# Nanobody design against an Escherichia coli type III secretion system protein

The target was a type III secretion system protein from Escherichia coli.

Target sequence: MKYISLLLFILLLCGCKQQELLNHLDQQQANDVLAVLQRHNINAEKKDQGKTGFSIYVEPTDFASAVDWLKIYNLPGKPDIQISQMFPDPTHVIWTQA

Starting nanobody, numbered sequentially along the chain: QVQLVESGGGLVRTGGSLRLSCAASGSISRLDIVKWYRQAPGLQREWIATIADDDFVLYASSVEGRFTGSRENEETVYLYLNNLEPEDTAVYYCEVIDETTKASYWGQGTQVTVSS

Backbone model:
């Protein structure tokens, strides 16, 4: 009976782990991120990390969805991925930093 | 067949105000997520605001405090441009994203010109 209780405890630990989605957010950024994720039925937790700002955690199964929605809402800041494809100006792409 | 129509652009003086409109046309029955962009000549298109259907409005820092987005109804969203500066001169675009399919639709743009 003792090993069944230990096994159940181990299974509970495996089912509870959240993944860090974002860090170094200020309070407004973190609140905006939470509001978007909640609107799209993604459970998220905000953690105050003190001097380094706020972090946002989500379930691993929601991570890809969370990233997609935040990109749609332009959160938390300036996603760089789409800019060069929207404005294919060859002078922008030649620089060492892109 | 145009699915979105921006309007309300024009010529204004520094410090002036305009109201831009993004209105559904054709097959779009509801504006789910409305994003505003602007593009000045020779620059990259810049995101400036997002209006969700539940009064959630996000702004780029370059326009926060001066621009206000609001939903008039399911088919029309406004962007109020206040305290305009010459640097705000651009073509303004709206993009609508369908919440279900994540498909996006674009308008043709409306010109805003701010004189000194």
């Amino acid at each position: 009976m003792k090993y069944i209780s230990l096994l159940l405890f181990i299974l509970l630990l495996c089912g509870c782990k959240q993944q860090e989605l974002l860090n170094h957010l200020d309070q407004q950024q973190a609140n905006d991120v939470l509001a978007v994720l909640q609107r799209h039925n993604i459970n998220a937790e905000k953690k105050d990390q003190g001097k380094t700002g706020f972090s946002i955690y989500v379930e691993p199964t929601d991570f890809a969805s969370a990233v997609d929605w935040l990109k749609i809402y332009n959160l938390p800041g300036k996603p760089d991925i789409q800019i060069s494809q929207m404005f294919p100006d060859p002078t922008h792409v030649i620089w060492t930093q892109a | 067949q145009v699915q979105l129509v921006e309007s309300g652009g024009g010529l204004v003086r520094t410090g002036g105000s305009l109201r831009l409109s993004c209105a559904a046309s054709g097959s779009i029955s509801r504006l789910d997520i409305v994003k505003w962009y602007r593009q000045a000549p020779g620059l990259q298109r810049e995101w400036i605001a997002t209006i969700a259907d539940d009064d959630f409005v996000l702004y780029a820092s370059s326009v926060e405090g001066r621009f206000t987005g609001s939903r008039e109804n399911e088919e029309t969203v406004y962007l109020y441009l206040n305290n305009l500066e010459p640097e705000d001169t651009a073509v303004y675009y709206c993009e609508v994203i369908d919440e279900t399919t994540k498909a996006s639709y674009w308008g043709q743009g409306t010109q805003v010109t701010v004189s000194s």

All structures and binding effects described here were predicted by computation, and none was measured.

## CDR1 and CDR2 around target Ile72 and Tyr73

The first mutant carried A52V in the binder's CDR2, where Ala52 had rested against target Tyr73. It ranked about level with the starting design, which remained the template. Val52 reached target Arg39 as well as Tyr73, so the extra bulk apparently fitted without adding much.

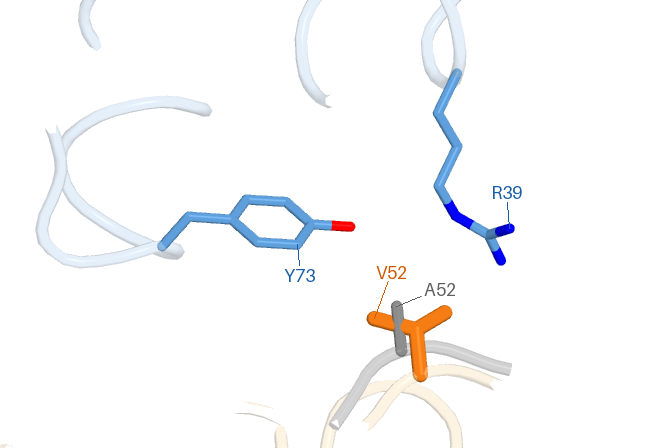
A52V beside target Arg39 and Tyr73, with the old side chain in gray, the new one in orange and target residues in blue. In every panel, a dashed line is a polar contact in that particular model; the description keeps to bonds found in a majority of the models.

K35T replaced a CDR1 lysine that hydrogen-bonded to target Asn74 and the backbone of target Ile72. The mutant ranked far lower and was dropped. No reliable binding pose emerged, probably because threonine is too short to make the bonds with which the lysine anchored the complex.

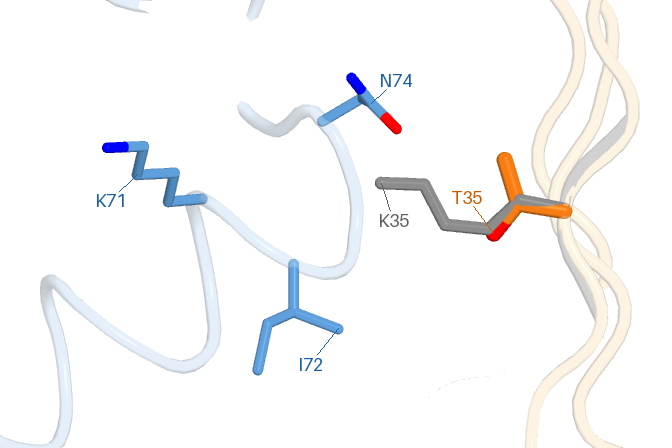
K35T, with the mutant laid onto the template's pose, near target Lys71, Ile72 and Asn74.

D54G and L58F came together in CDR2. Asp54 had no consistent contact with the target, while Leu58 lay against target Asp32, Tyr73 and Leu75. Predicted affinity was higher, and this mutant became the template.

The pose shifted, and Phe58 added target Val36 to the leucine's contacts, while Gly54 stayed clear of the target. Binder Thr50 gained a hydrogen bond to the Tyr73 backbone and binder Lys35 settled against Ile72, though binder Phe56 lost its packing on Tyr73. The ring may have filled this largely nonpolar patch better, but neither edit was tested alone.

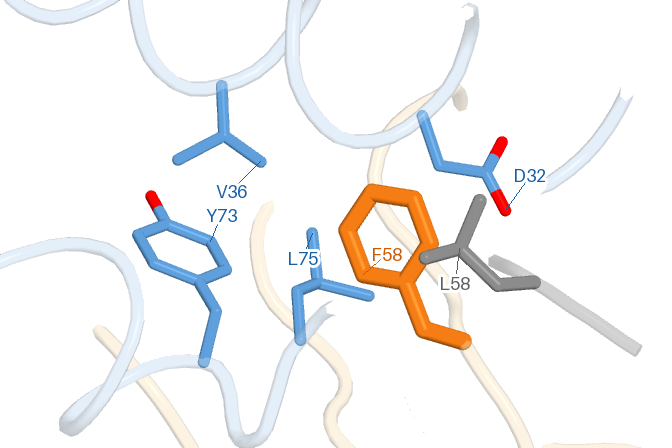
L58F among target Asp32, Val36, Tyr73 and Leu75.

A52I returned to the binder alanine that sat against target Tyr73. This mutant was predicted to bind more weakly and was set aside. Ile52 touched the same tyrosine and gained no new partner, suggesting more bulk than the site could use.

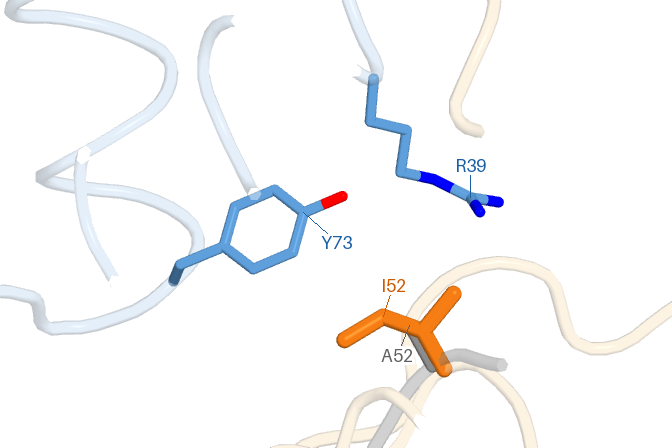
A52I next to target Arg39 and Tyr73.

## CDR3 and the target's Trp69–Tyr73 stretch

D98L changed a CDR3 aspartate that made no lasting contact with the target. The mutant outperformed the template in silico and took its place. Leu98 made no lasting contact either, so the contacts did not explain the gain. An effect on loop shape or overall charge was possible.

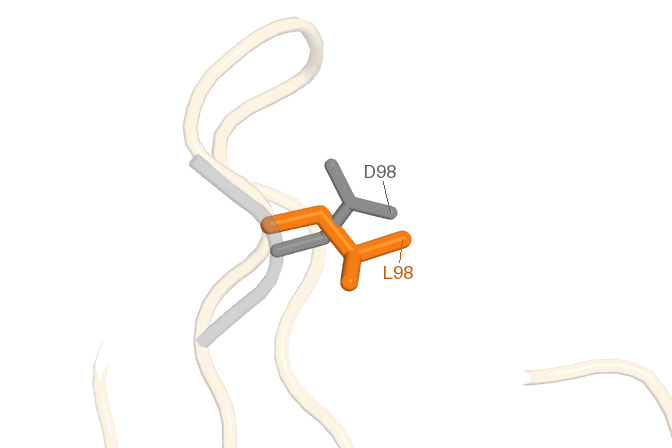
D98L, with no target residue near enough to be drawn.

K102Y, also in CDR3, replaced a lysine that formed a salt bridge with target Asp68 and lay along target Trp69 and Ile72. It ranked lower, and Lys102 stayed. Tyr102 kept only the Trp69 contact. Lysine probably suited this spot because it offered both a nonpolar stem and a charged tip.

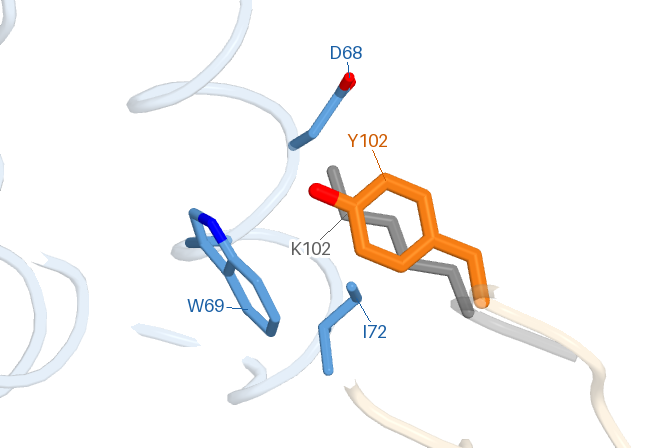
K102Y with target Asp68, Trp69 and Ile72.

A52L altered the CDR2 alanine, which in this template only grazed target Arg39 and Tyr73. Predicted affinity was far lower, and the edit was discarded. Leu52 pressed against Arg39 and no longer met Tyr73, consistent with a gap too narrow for its branched end.

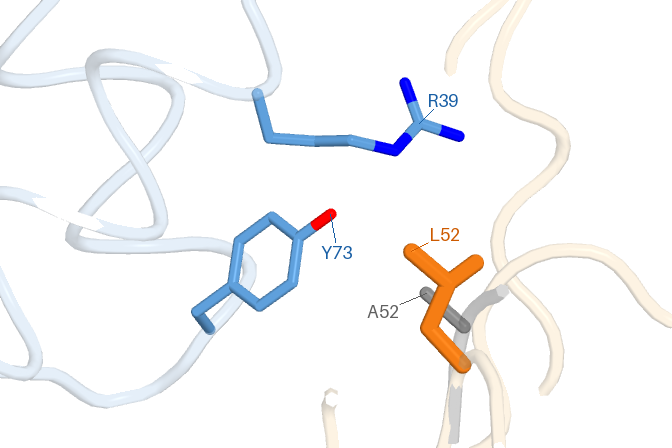
A52L near target Arg39 and Tyr73.

## CDR2 and CDR3 along the target's Asp32–His40 helix

F56V removed a CDR2 ring that covered target Ala35, Val36 and Arg39. The mutant underperformed badly in silico, so the template stood. Val56 merely brushed Arg39 and Tyr73, and binder Thr50 lost its hydrogen bond to the Tyr73 backbone. Valine, though nonpolar, seemed too short to span the helix surface.

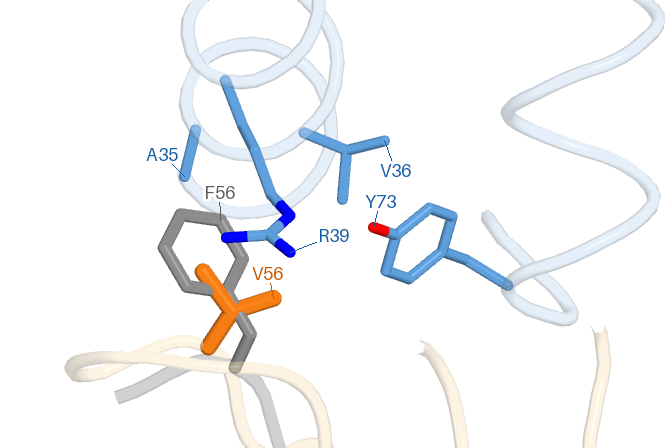
F56V with target Ala35, Val36, Arg39 and Tyr73.

F58Q changed the nearby binder ring, which nestled among target Asp32, Val36, Tyr73 and Leu75. This mutant was predicted to bind much more weakly and was not kept. In a shifted pose, Gln58 only skimmed the target from Tyr73 to Gly77. Binder Thr50 lost its hold on Tyr73, and binder Phe56 traded Ala35 for Tyr73. A flexible polar side chain was probably a poor match for the nonpolar patch.

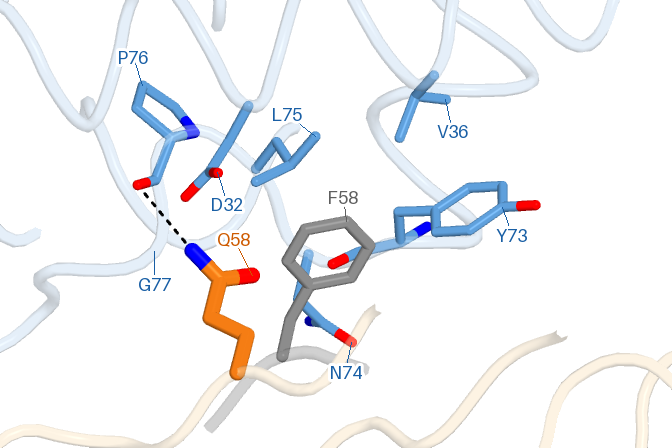
F58Q with target Asp32, Val36 and the stretch from Tyr73 to Gly77.

E99D shortened a CDR3 glutamate that paired with target Arg39 through a salt bridge and leaned on target His40. It ranked lower, and Glu99 was retained. Asp99 preserved the salt bridge but lost His40, suggesting that reach mattered as well as charge.

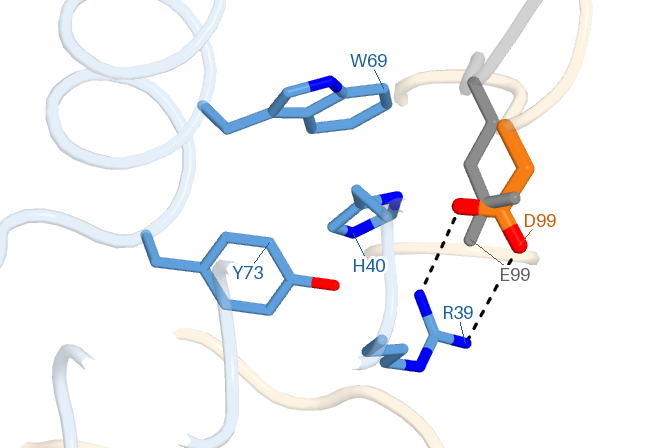
E99D near target Arg39, His40, Trp69 and Tyr73.

With F56A, the binder gave up the ring that lay over target Ala35, Val36 and Arg39. Predicted affinity fell far below the template's, and the edit was rejected. Ala56 had no stable contact with the target. Binder Phe58 picked up Ala35, but binder Lys102 lost its salt bridge to Asp68, so removing the ring may have loosened distant parts of the interface too.

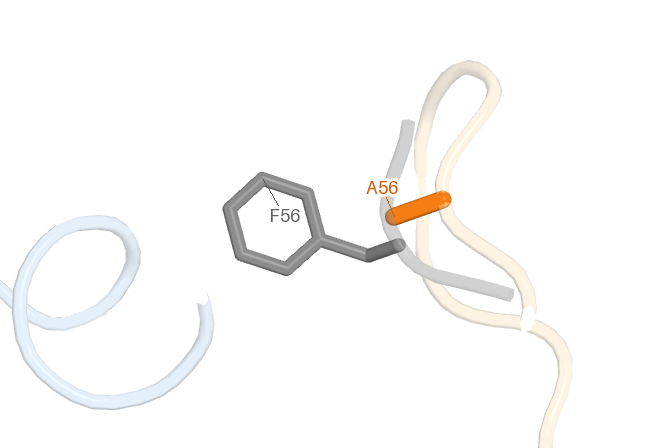
F56A, with the template laid onto the mutant's pose and no target residue near enough to be drawn.

F58W enlarged the binder ring seated against target Asp32, Val36, Tyr73 and Leu75. The mutant ranked far lower, leaving the template unchanged. Of those partners Trp58 kept only Leu75, while hydrogen-bonding to the backbone of target Asn74. Binder Thr50 also bonded to Asn74, and binder Phe56 came away from Arg39. The indole was probably too large for the phenylalanine's seat, and the new bonds did not compensate.

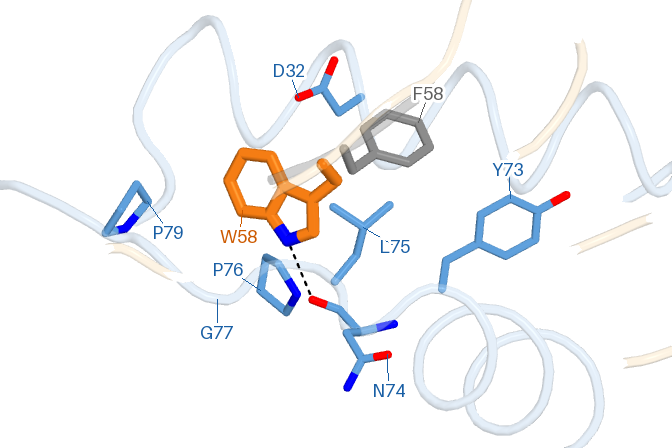
F58W with nearby target residues including Asp32, Tyr73, Asn74 and Leu75.

I33V and F58P were made together. Ile33, in CDR1, had touched target Ile72 and Tyr73, and Phe58 had occupied the patch around target Val36 and Leu75. The double mutant was predicted to bind far more weakly and went no further.

Val33 kept the isoleucine's partners, whereas Pro58 met only target Asn74. Binder Thr50 moved its hydrogen bond from Tyr73 to Asn74, binder Lys35 gained one to the Lys71 backbone, and binder Phe56 lost Arg39. Proline was the likelier cause, since it cannot fill the ring's space and constrains the backbone, but the edits were not separated.

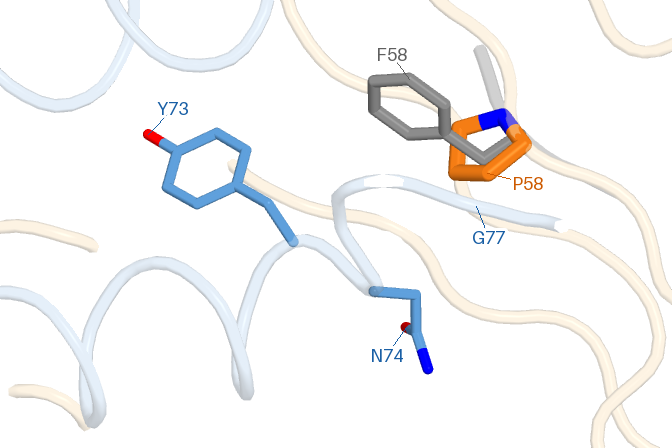
F58P near target Tyr73, Asn74 and Gly77, with the template laid onto the mutant's pose.

## The surroundings of target Arg39

D53L replaced a CDR2 aspartate that formed a salt bridge with target Arg39. The mutant was predicted to bind more tightly and became the new template. Leu53 made only glancing contact with Arg39, while binder Phe56 regained its packing on Tyr73. The salt bridge may have been dispensable because binder Glu99 also paired with that arginine, and its removal may have let CDR2 settle better.

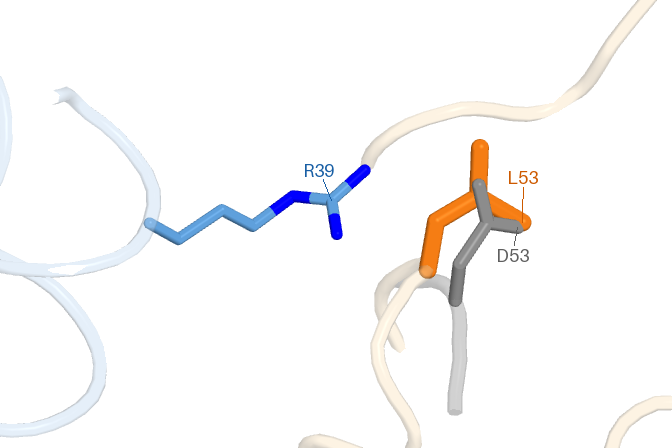
D53L beside target Arg39.

A52I was then tried on this template, where Ala52 rested on target Tyr73. It underperformed by a wide margin in silico, and alanine stayed. Ile52 contacted both Arg39 and Tyr73, but the pose moved. Binder Lys35 lost its packing on Ile72, binder Trp47 its hydrogen bond to Asn74, and binder Phe56 its contact with Val36. The larger side chain seemed to wedge the surfaces out of alignment.

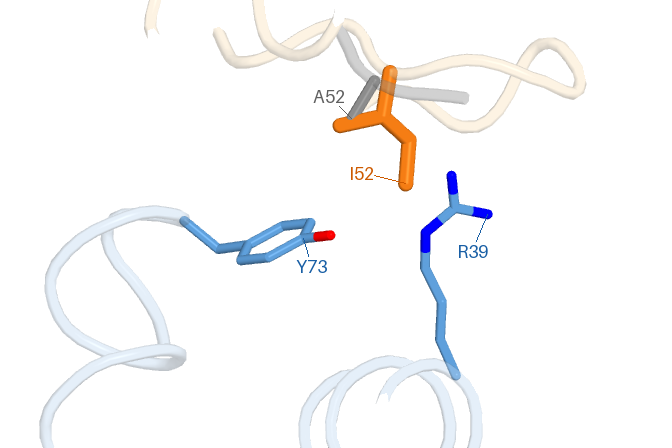
A52I with target Arg39 and Tyr73.

F56Q put an amide in place of the binder ring that now spanned target Ala35, Val36, Arg39 and Tyr73. Predicted affinity was much lower, so Phe56 was kept. Gln56 scarcely reached Ala35, although binder Leu53 closed up against Arg39. Like valine and alanine, glutamine probably lacked the broad nonpolar face this position needed.

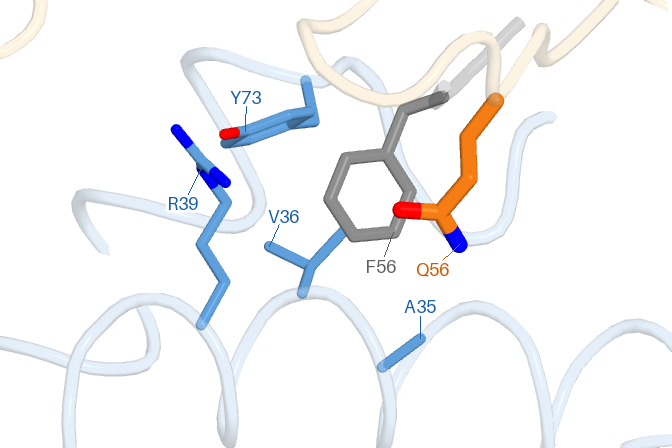
F56Q with target Ala35, Val36, Arg39 and Tyr73.

E99Y exchanged the CDR3 glutamate, with its salt bridge to target Arg39 and its contact with target His40, for an aromatic residue. The mutant ranked lower and was not adopted. Tyr99 hydrogen-bonded to Arg39 and Tyr73 and lay against Arg39, His40 and Trp69. These wider contacts apparently did not make up for the lost charge pairing.

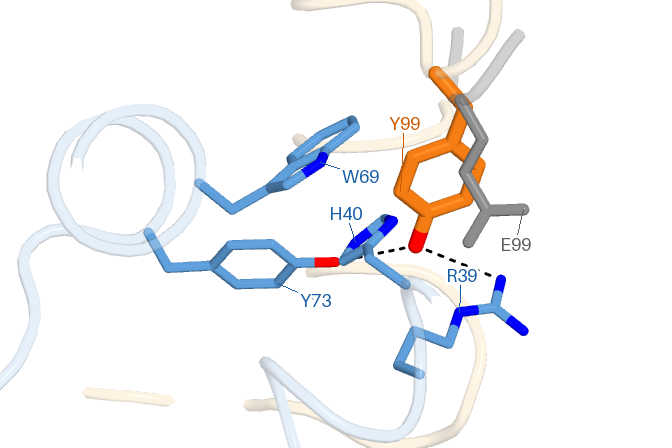
E99Y among target Arg39, His40, Trp69 and Tyr73.

## The interface as a whole

The best design carried D53L, D54G, L58F and D98L. It ranked far higher than the starting nanobody, and its interface was predicted with confidence.

Final sequence: QVQLVESGGGLVRTGGSLRLSCAASGSISRLDIVKWYRQAPGLQREWIATIALGDFVFYASSVEGRFTGSRENEETVYLYLNNLEPEDTAVYYCEVILETTKASYWGQGTQVTVSS

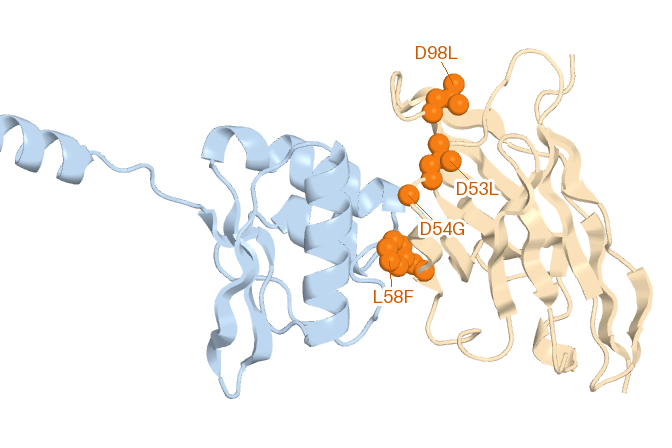
The final complex, with the target in pale blue, the binder in pale orange and side chains that differ from the start as orange spheres.

The predictions favored a binder built around the target's Ile72–Leu75 stretch and the adjoining Asp32–His40 helix. Binder Phe56 and Phe58 covered the largely nonpolar surface formed by target Ala35, Val36, Tyr73 and Leu75. Smaller or polar replacements at 56 were strongly disfavored, as were glutamine and tryptophan at 58. Binder Lys35 supplied long-reaching hydrogen bonds to Ile72 and Asn74. Binder Ile33, Trp47, Thr50 and Ile97 also met this stretch, though none was varied alone.

Around that core, the predictions favored a full-length glutamate at binder position 99 for target Arg39 and His40, and a lysine at 102 for target Asp68, Trp69 and Ile72. Leucine was preferred to aspartate at 53 and 98, despite little or no contact with the target. The changes to avoid were side chains larger than valine at 52, shortening Lys35, giving up either phenylalanine, and trading the charges at 99 and 102 for tyrosine.